# Designing a minibinder against a Cytophagales sigma-70 factor

The chemical problem at this site was how to cover hydrophobic side chains that lie among long, charged ones. A binder has to bury the former while leaving the latter with water or suitable partners. The target was a sigma-70 family RNA polymerase sigma factor from Cytophagales, possibly a single domain of it, and the binder was a 63-residue helical miniprotein.

Target sequence: MPQEENYERFIEKLKRKDQDAWEEAYELYYPKTEAFLRSIKYPSATLKEDAKDIWQETVIVLFINLAKGKVMEDLGGYIYGIIKRKGFKKLNEKMKKTEIKDNNLVPEENEYERLNTFNEIVQDVFKDMAKQKGLKHCIDIIRMFFLERKRDREIAEKTQLSEAYIRVRRSKVCLPYFRKAFAKHYKFPDLQN

Starting binder: MSELRRVLEEFLESAERVRAHFDRIRAENGDDDDDDDAGYYRRQLAIFAIYFARALLEELDDD

Backbone model:
Amino acid sequence: MPQEENYERFIEKLKRKDQDAWEEAYELYYPKTEAFLRSIKYPSATLKEDAKDIWQETVIVLFINLAKGKVMEDLGGYIYGIIKRKGFKKLNEKMKKTEIKDNNLVPEENEYERLNTFNEIVQDVFKDMAKQKGLKHCIDIIRMFFLERKRDREIAEKTQLSEAYIRVRRSKVCLPYFRKAFAKHYKFPDLQN
Amino acid sequence: MSELRRVLEEFLESAERVRAHFDRIRAENGDDDDDDDAGYYRRQLAIFAIYFARALLEELDDD
Repeated sequence: MPQEENYERFIEKLKRKDQDAWEEAYELYYPKTEAFLRSIKYPSATLKEDAKDIWQETVIVLFINLAKGKVMEDLGGYIYGIIKRKGFKKLNEKMKKTEIKDNNLVPEENEYERLNTFNEIVQDVFKDMAKQKGLKHCIDIIRMFFLERKRDREIAEKTQLSEAYIRVRRSKVCLPYFRKAFAKHYKFPDLQN
Repeated sequence: MSELRRVLEEFLESAERVRAHFDRIRAENGDDDDDDDAGYYRRQLAIFAIYFARALLEELDDD
């Protein structure tokens, strides 16, 4: 009798480190790890090995939260959320493991201030864009393309606009304005032009 | 002309160091990213900065 309908019992088995329950979790959710990596265009040469690493990390997070007594109404949704975050983490590591050096063991306070400043500038530019006529769709396009890493086709589907419109709007209207406003808000003396 | 590129590269370097720091902490502690408000928030800001700065740099290369 699989655990499809006995959610509470399945959670208790996971908490007890029941090997059959954890094997069942692997069977149900590991394929979603590989599917997710394919959806974000993860390099195929190492996709299978890295998916296994992501799953192991997901298991650790899940077990720790279960041990803490975290209540989860949707285990599958919770697991998939962890998989997505770990997948993006692993992709970032792969992209920079040969380039980014880091001489600082702990970031300095000014580096945190720099990140906060970056976000504040972005929010200020979004406020400016919201007030401007002629920048229709720009805030949504910029968020979906750069923050959410959506493809132009996905943005087009969500906005009910053509893929060509999204690409042209972003490159010819939205980004030029954003770059100019960003430089003004960051207060670089000669970046306004 | 390259001042925006330099600024974006500086943001990217700082963001990468912050993200790597919190990634190390999470790996060492087995961190629950849903419950660590301060670390989660700072890590998400770093991730946002990385993706956005890279995307803006890529757009600059088209010019």

Every structure here, and every gain, loss or tie, is a computational estimate rather than a measurement. Each design was compared with its parent, the best design up to that point.

## The outer ends of helices 1 and 3

Phenylalanine in place of Glu3, early in helix 1, left computed binding about the same. The starting binder had no reliable placement on the target. The new ring lay against target Tyr186 and Leu191, but this brought no clear benefit and the change was dropped.

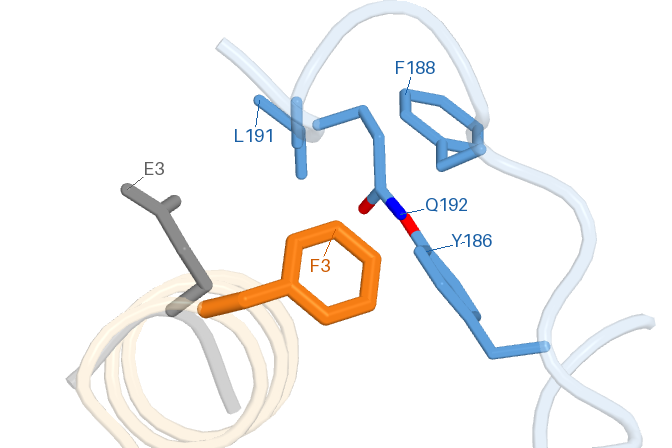
Phenylalanine in place of Glu3 near target Tyr186 and Leu191, with the old side chain gray, the new one orange and target residues blue. The close-ups each come from a single predicted structure, whose polar contacts are dashed; the text goes by what most predictions agree on, which may be fewer bonds.

Aspartate in place of Glu59, late in helix 3, was predicted to strengthen binding greatly. Where the parent had no settled pose, Asp59 packed against target Pro176 and Arg179 and formed a salt bridge with the arginine. Both acids carry the same charge, so the shorter reach probably suited this spot. This design became the parent.

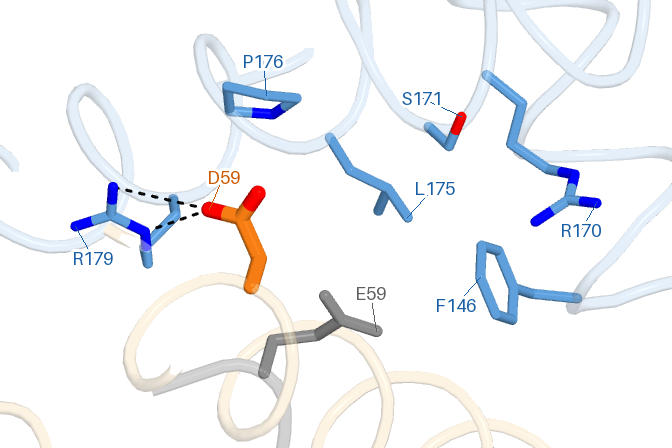
Aspartate in place of Glu59, with target Pro176 and Arg179.

## The inner faces of the helices

With phenylalanine in place of both His21 (helix 1) and Ala46 (helix 3), computed binding went down sharply. Phe21 kept the histidine's contacts with target Val106 and Pro107 and added Met95, while position 46 lost its faint touch on target Leu115. The binder shifted, pulling its Phe11 off target Thr117, Ile121 and Phe182. Neither change could be blamed alone.

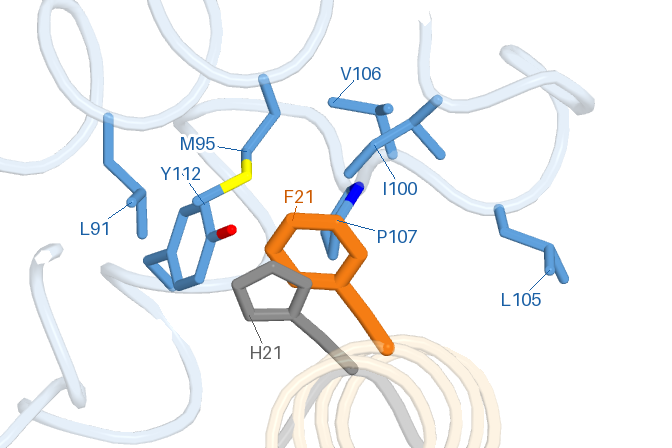
Phenylalanine in place of His21, with target Met95, Val106 and Pro107.

Phenylalanine in place of Val7 (helix 1), plus leucine in place of Phe52 (helix 3), performed about as well as the parent in silico. Phe7 added target Phe182 to the valine's contact with Tyr186. Leu52 stayed in the hydrophobic patch of target Phe118, Val122, Phe146 and Phe178, but no longer reached Ile142 or Leu175. The pose moved, and gains may have offset losses. The parent was kept.

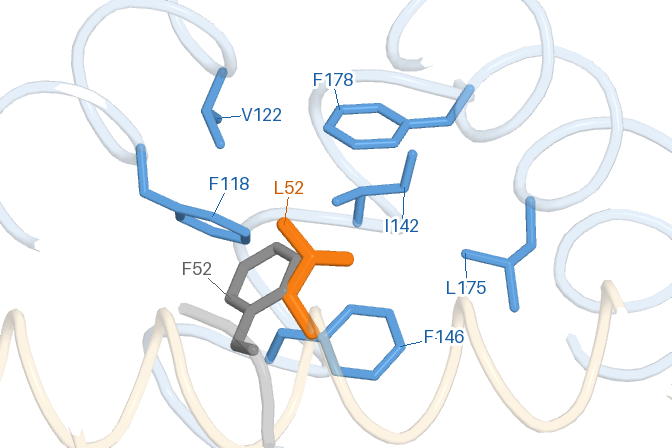
Leucine in place of Phe52, among target Phe118, Val122, Phe146 and Phe178.

Phenylalanine in place of Arg24 (helix 1), glutamate in place of Tyr51 and alanine in place of Leu56 (both helix 3) made a design far less likely to bind, by the model. No dependable pose remained. In the parent, Arg24 had hydrogen-bonded to the backbone of target Leu105, Tyr51 had rested on target Arg149, and Leu56 on target Phe178 and Arg179. Any of these losses could have mattered.

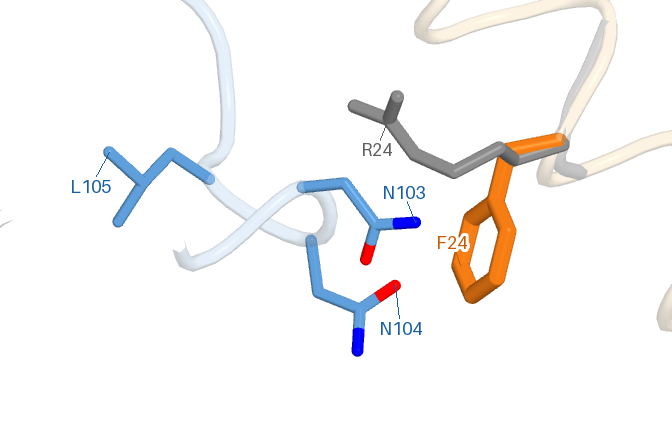
Phenylalanine in place of Arg24, laid onto the parent's pose near target Leu105.

## Helix 1 and the target's arginines

Arginine in place of Ser14 was predicted to weaken binding. The serine had fitted against target Glu111 and Arg114, hydrogen-bonding to the latter. Arginine touched both but lost the bond and put like charges close together, which plausibly explained the shifted pose.

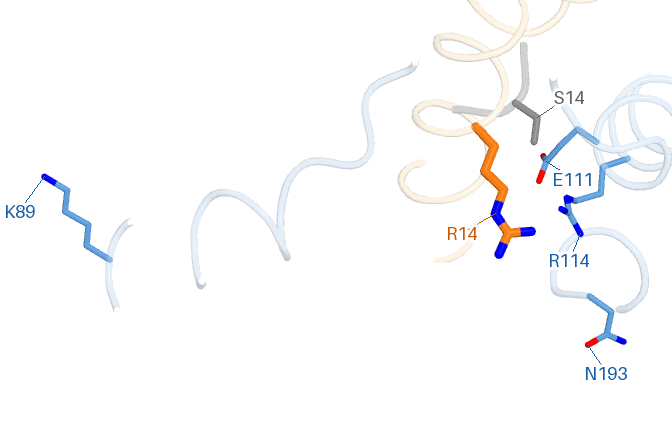
Arginine in place of Ser14, with target Glu111 and Arg114.

Glutamate in place of Leu4, threonine in place of Val7 and phenylalanine in place of Tyr41 together outperformed the parent in silico. Glu4 gave up the leucine's contacts with target Phe182 and Tyr186 but formed a salt bridge with target Arg179. Thr7 still lay on target Tyr186, which binder Phe11 now reached too, while losing target Ile121. Position 41, in helix 3, had no lasting contact either way. The salt bridge was a plausible contributor, though never isolated, and all three changes were carried forward.

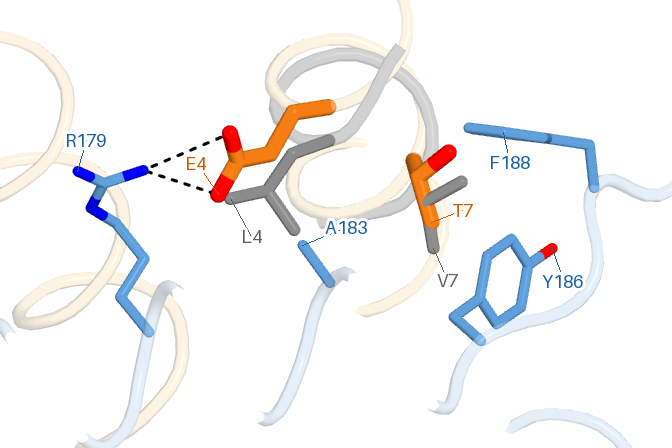
Glutamate in place of Leu4 and threonine in place of Val7, near target Arg179 and Tyr186.

Leucine in place of Glu4, glutamine in place of Phe11 and lysine in place of Arg43 sent computed binding far down. The binder could no longer be placed reliably. The Glu4 salt bridge was gone, as was the ring that had packed on target Arg114, Thr117, Phe118, Phe182 and Tyr186. Earlier designs had docked with Leu4, and Arg43 in helix 3 had no steady partner, so suspicion fell mainly on position 11.

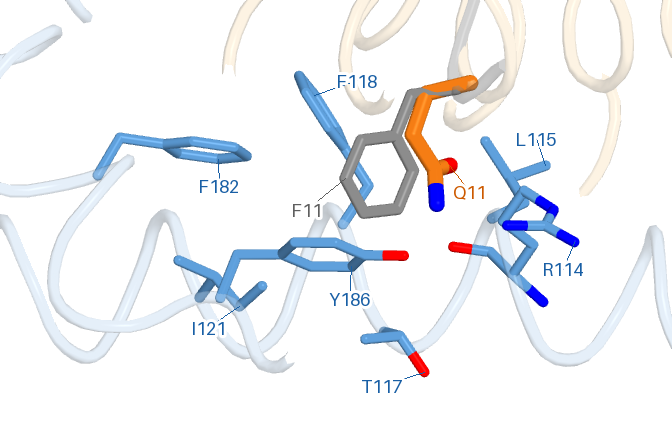
Glutamine in place of Phe11, laid onto the parent's pose near target Phe118, Phe182 and Tyr186.

A design with serine in place of Leu8, glutamate in place of Arg19 and valine in place of Arg43 was expected to be a much weaker binder. It had no convincing pose. Of the original residues, only Leu8 had held a steady target contact, with Phe182. Losing that hydrophobic cover may have hurt, though the other changes could have affected the binder's own helices.

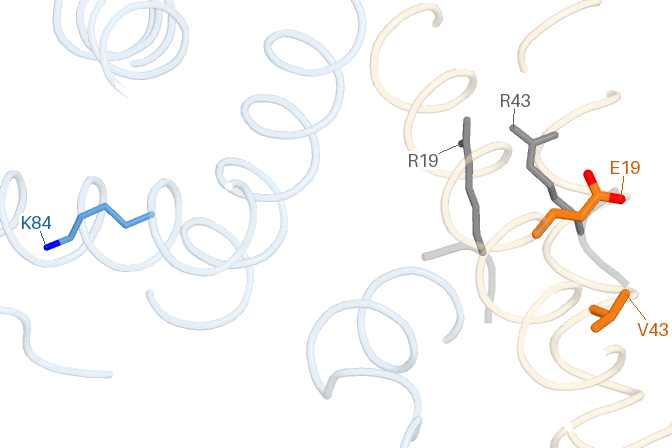
Glutamate in place of Arg19 and valine in place of Arg43, with target Lys84.

## Helix 3 and its neighbours on the target

Phenylalanine in place of Arg17 (helix 1), with arginine in place of Ala55 (helix 3), underperformed badly in silico. Phe17 reached target Val106 and Pro107 but lost the salt bridge to Glu111. Ala55 had nestled against target Phe146 and Leu175. The much longer arginine left Leu175 and approached target Arg170, so crowding and repulsion may have displaced the binder.

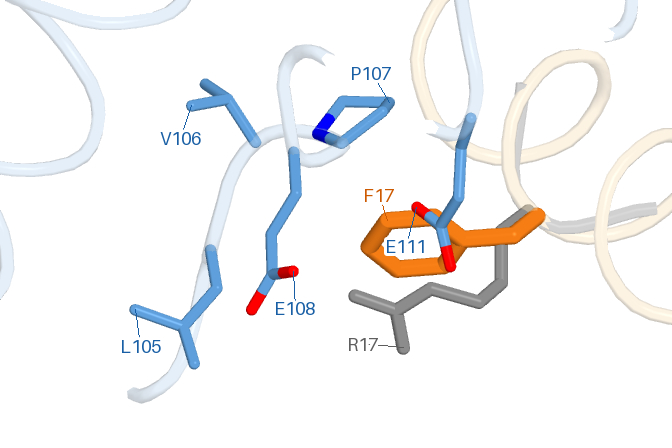
Phenylalanine in place of Arg17, with target Val106, Pro107 and Glu111.

Tyrosine in place of Leu60 was predicted to weaken binding severely. Both side chains packed on target Arg179, but with tyrosine the pose shifted, Glu4 lost its salt bridge to that arginine, and binder Ala53 and Ala55 lost packing. The ring may have fitted this spot poorly.

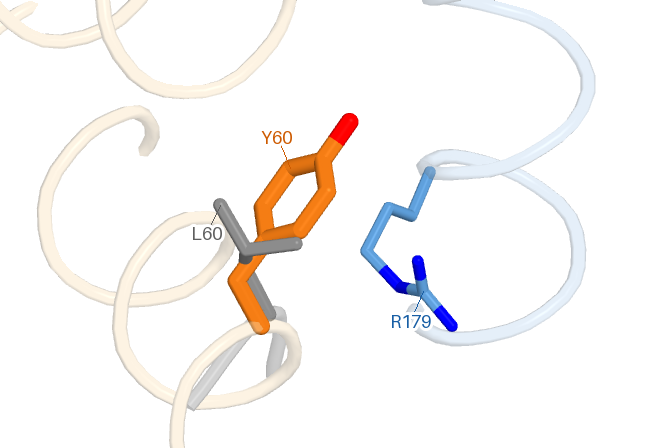
Tyrosine in place of Leu60, beside target Arg179.

With glycine in place of Ala55, computed binding fell steeply. The contacts with target Phe146 and Leu175 vanished, the binder moved, and the Glu4 salt bridge broke. Alanine's methyl group probably filled a small hydrophobic space, and glycine may also have loosened the helix.

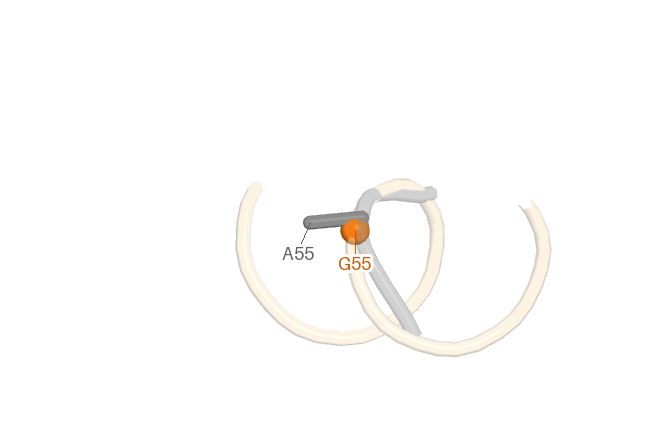
Glycine in place of Ala55, with no target residue near enough to draw.

## Around target Phe182 and Arg179

Aspartate in place of Phe11 made the design much less likely to bind, by the model. The ring had sat among target Phe118, Phe182 and Tyr186, and without it no credible pose was found. A short, charged side chain is costly to bury among aromatics. This single change supported the suspicion raised by the glutamine design.

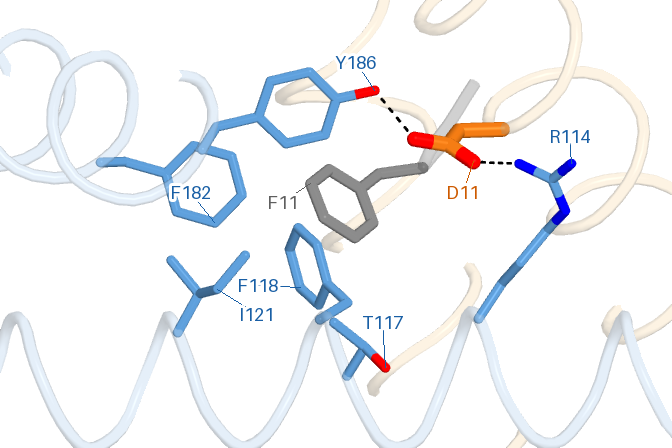
Aspartate in place of Phe11, with target Phe118, Phe182 and Tyr186.

Valine in place of Leu60 gave what was expected to be a far weaker binder. It only grazed target Arg179, where leucine had packed, and in the shifted pose binder Asp63 lost its salt bridge to that arginine. Taken with the tyrosine result, this suggested a need for leucine's particular size and shape.

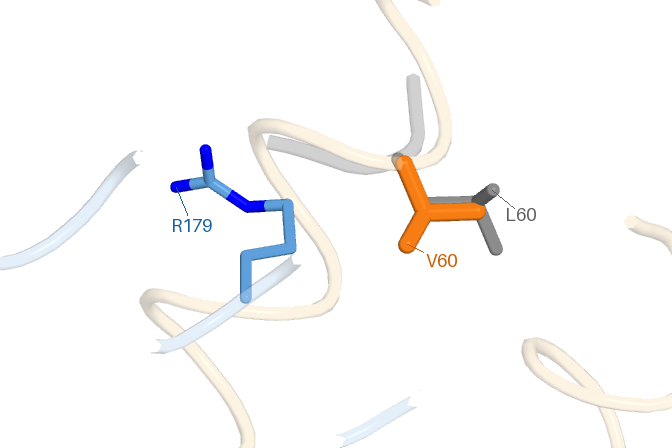
Valine in place of Leu60, beside target Arg179.

Proline in place of Glu4, glutamate in place of Leu8 and tryptophan in place of Glu10 were together predicted to weaken binding drastically. The model found no firm placement. The changes removed salt bridges to target Arg179 (from Glu4) and Arg114 (from Glu10), and put a charge where leucine had covered target Phe182. Proline may also have disturbed helix 1, but these effects could not be separated.

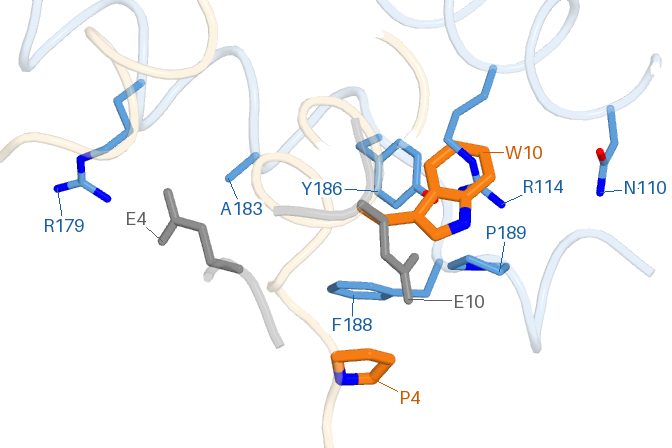
Tryptophan in place of Glu10 and proline in place of Glu4, laid onto the parent's pose near target Arg114 and Arg179.

## Helix 1 along the target loops

Alanine in place of Arg17 and glutamate in place of Arg43 left computed binding essentially level. Ala17 merely brushed target Pro107 and Glu111, and position 43 still had no steady contact. The lost salt bridge to target Glu111 therefore seemed dispensable, at least in this pairing. The parent stayed.

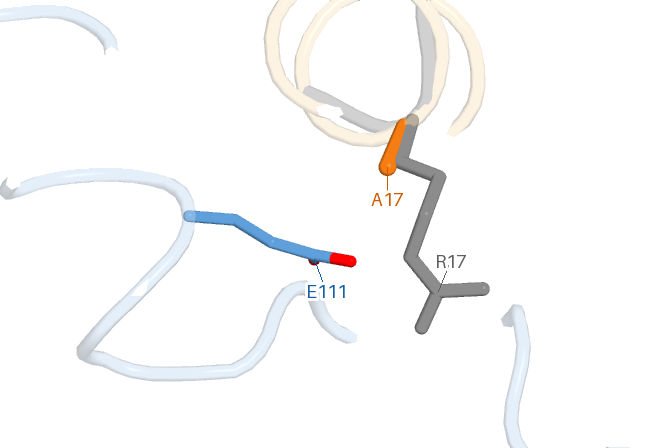
Alanine in place of Arg17, near target Glu111.

Isoleucine in place of Val18 and tyrosine in place of His21 were predicted to strengthen binding. Ile18 kept the valine's partners, target Pro107, Tyr112 and Leu115. Tyr21 held on to target Val106 and Pro107, added Met95 and Lys41, and hydrogen-bonded to the Lys41 backbone. Binder Phe22 and Ile25 also gained packing on that lysine. The earlier Phe21 had lacked a hydroxyl for such a bond, but both rings came with other changes, so its contribution remained an inference. Both changes were kept.

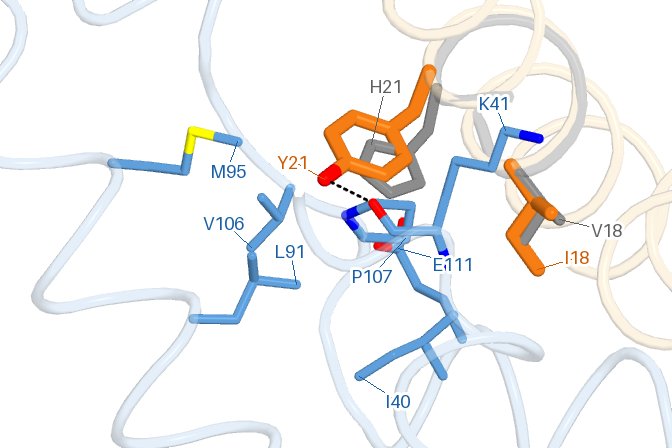
Tyrosine in place of His21 and isoleucine in place of Val18, with target Lys41, Met95, Val106 and Pro107.

## What the predictions favor

That design was the best overall, with a confidently modelled interface and far stronger predicted binding than the start. It carried Glu4, Thr7, Ile18, Tyr21, Phe41 and Asp59.

Final binder: MSEERRTLEEFLESAERIRAYFDRIRAENGDDDDDDDAGYFRRQLAIFAIYFARALLEDLDDD

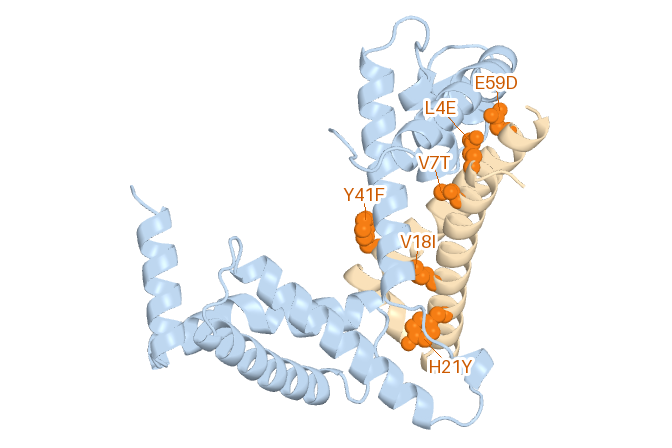
The final complex, with the target pale blue, the binder pale orange and side chains that differ from the start as orange spheres.

The predictions favored a hydrophobic centre. On helix 1, that meant an aromatic Phe11 against target Phe118, Phe182 and Tyr186, with Leu8 alongside. On helix 3, Phe48 and a large nonpolar residue at 52 covered the patch around target Phe118 and Phe146, next to a small Ala55.

At the edges, the model preferred acids around target Arg179, above all the short Asp59, joined by Glu4, Asp63 and a snug Leu60. It also favored a small hydrogen-bonding Ser14 by target Arg114, and Ile18 paired with Tyr21 toward the target loops. Binder positions 3, 17 and 43 looked more forgiving.

The changes to avoid, by these predictions, were polar side chains at binder position 11 and probably 8, positive charge beside the target's arginines, and either larger or smaller replacements for Ala55 and Leu60.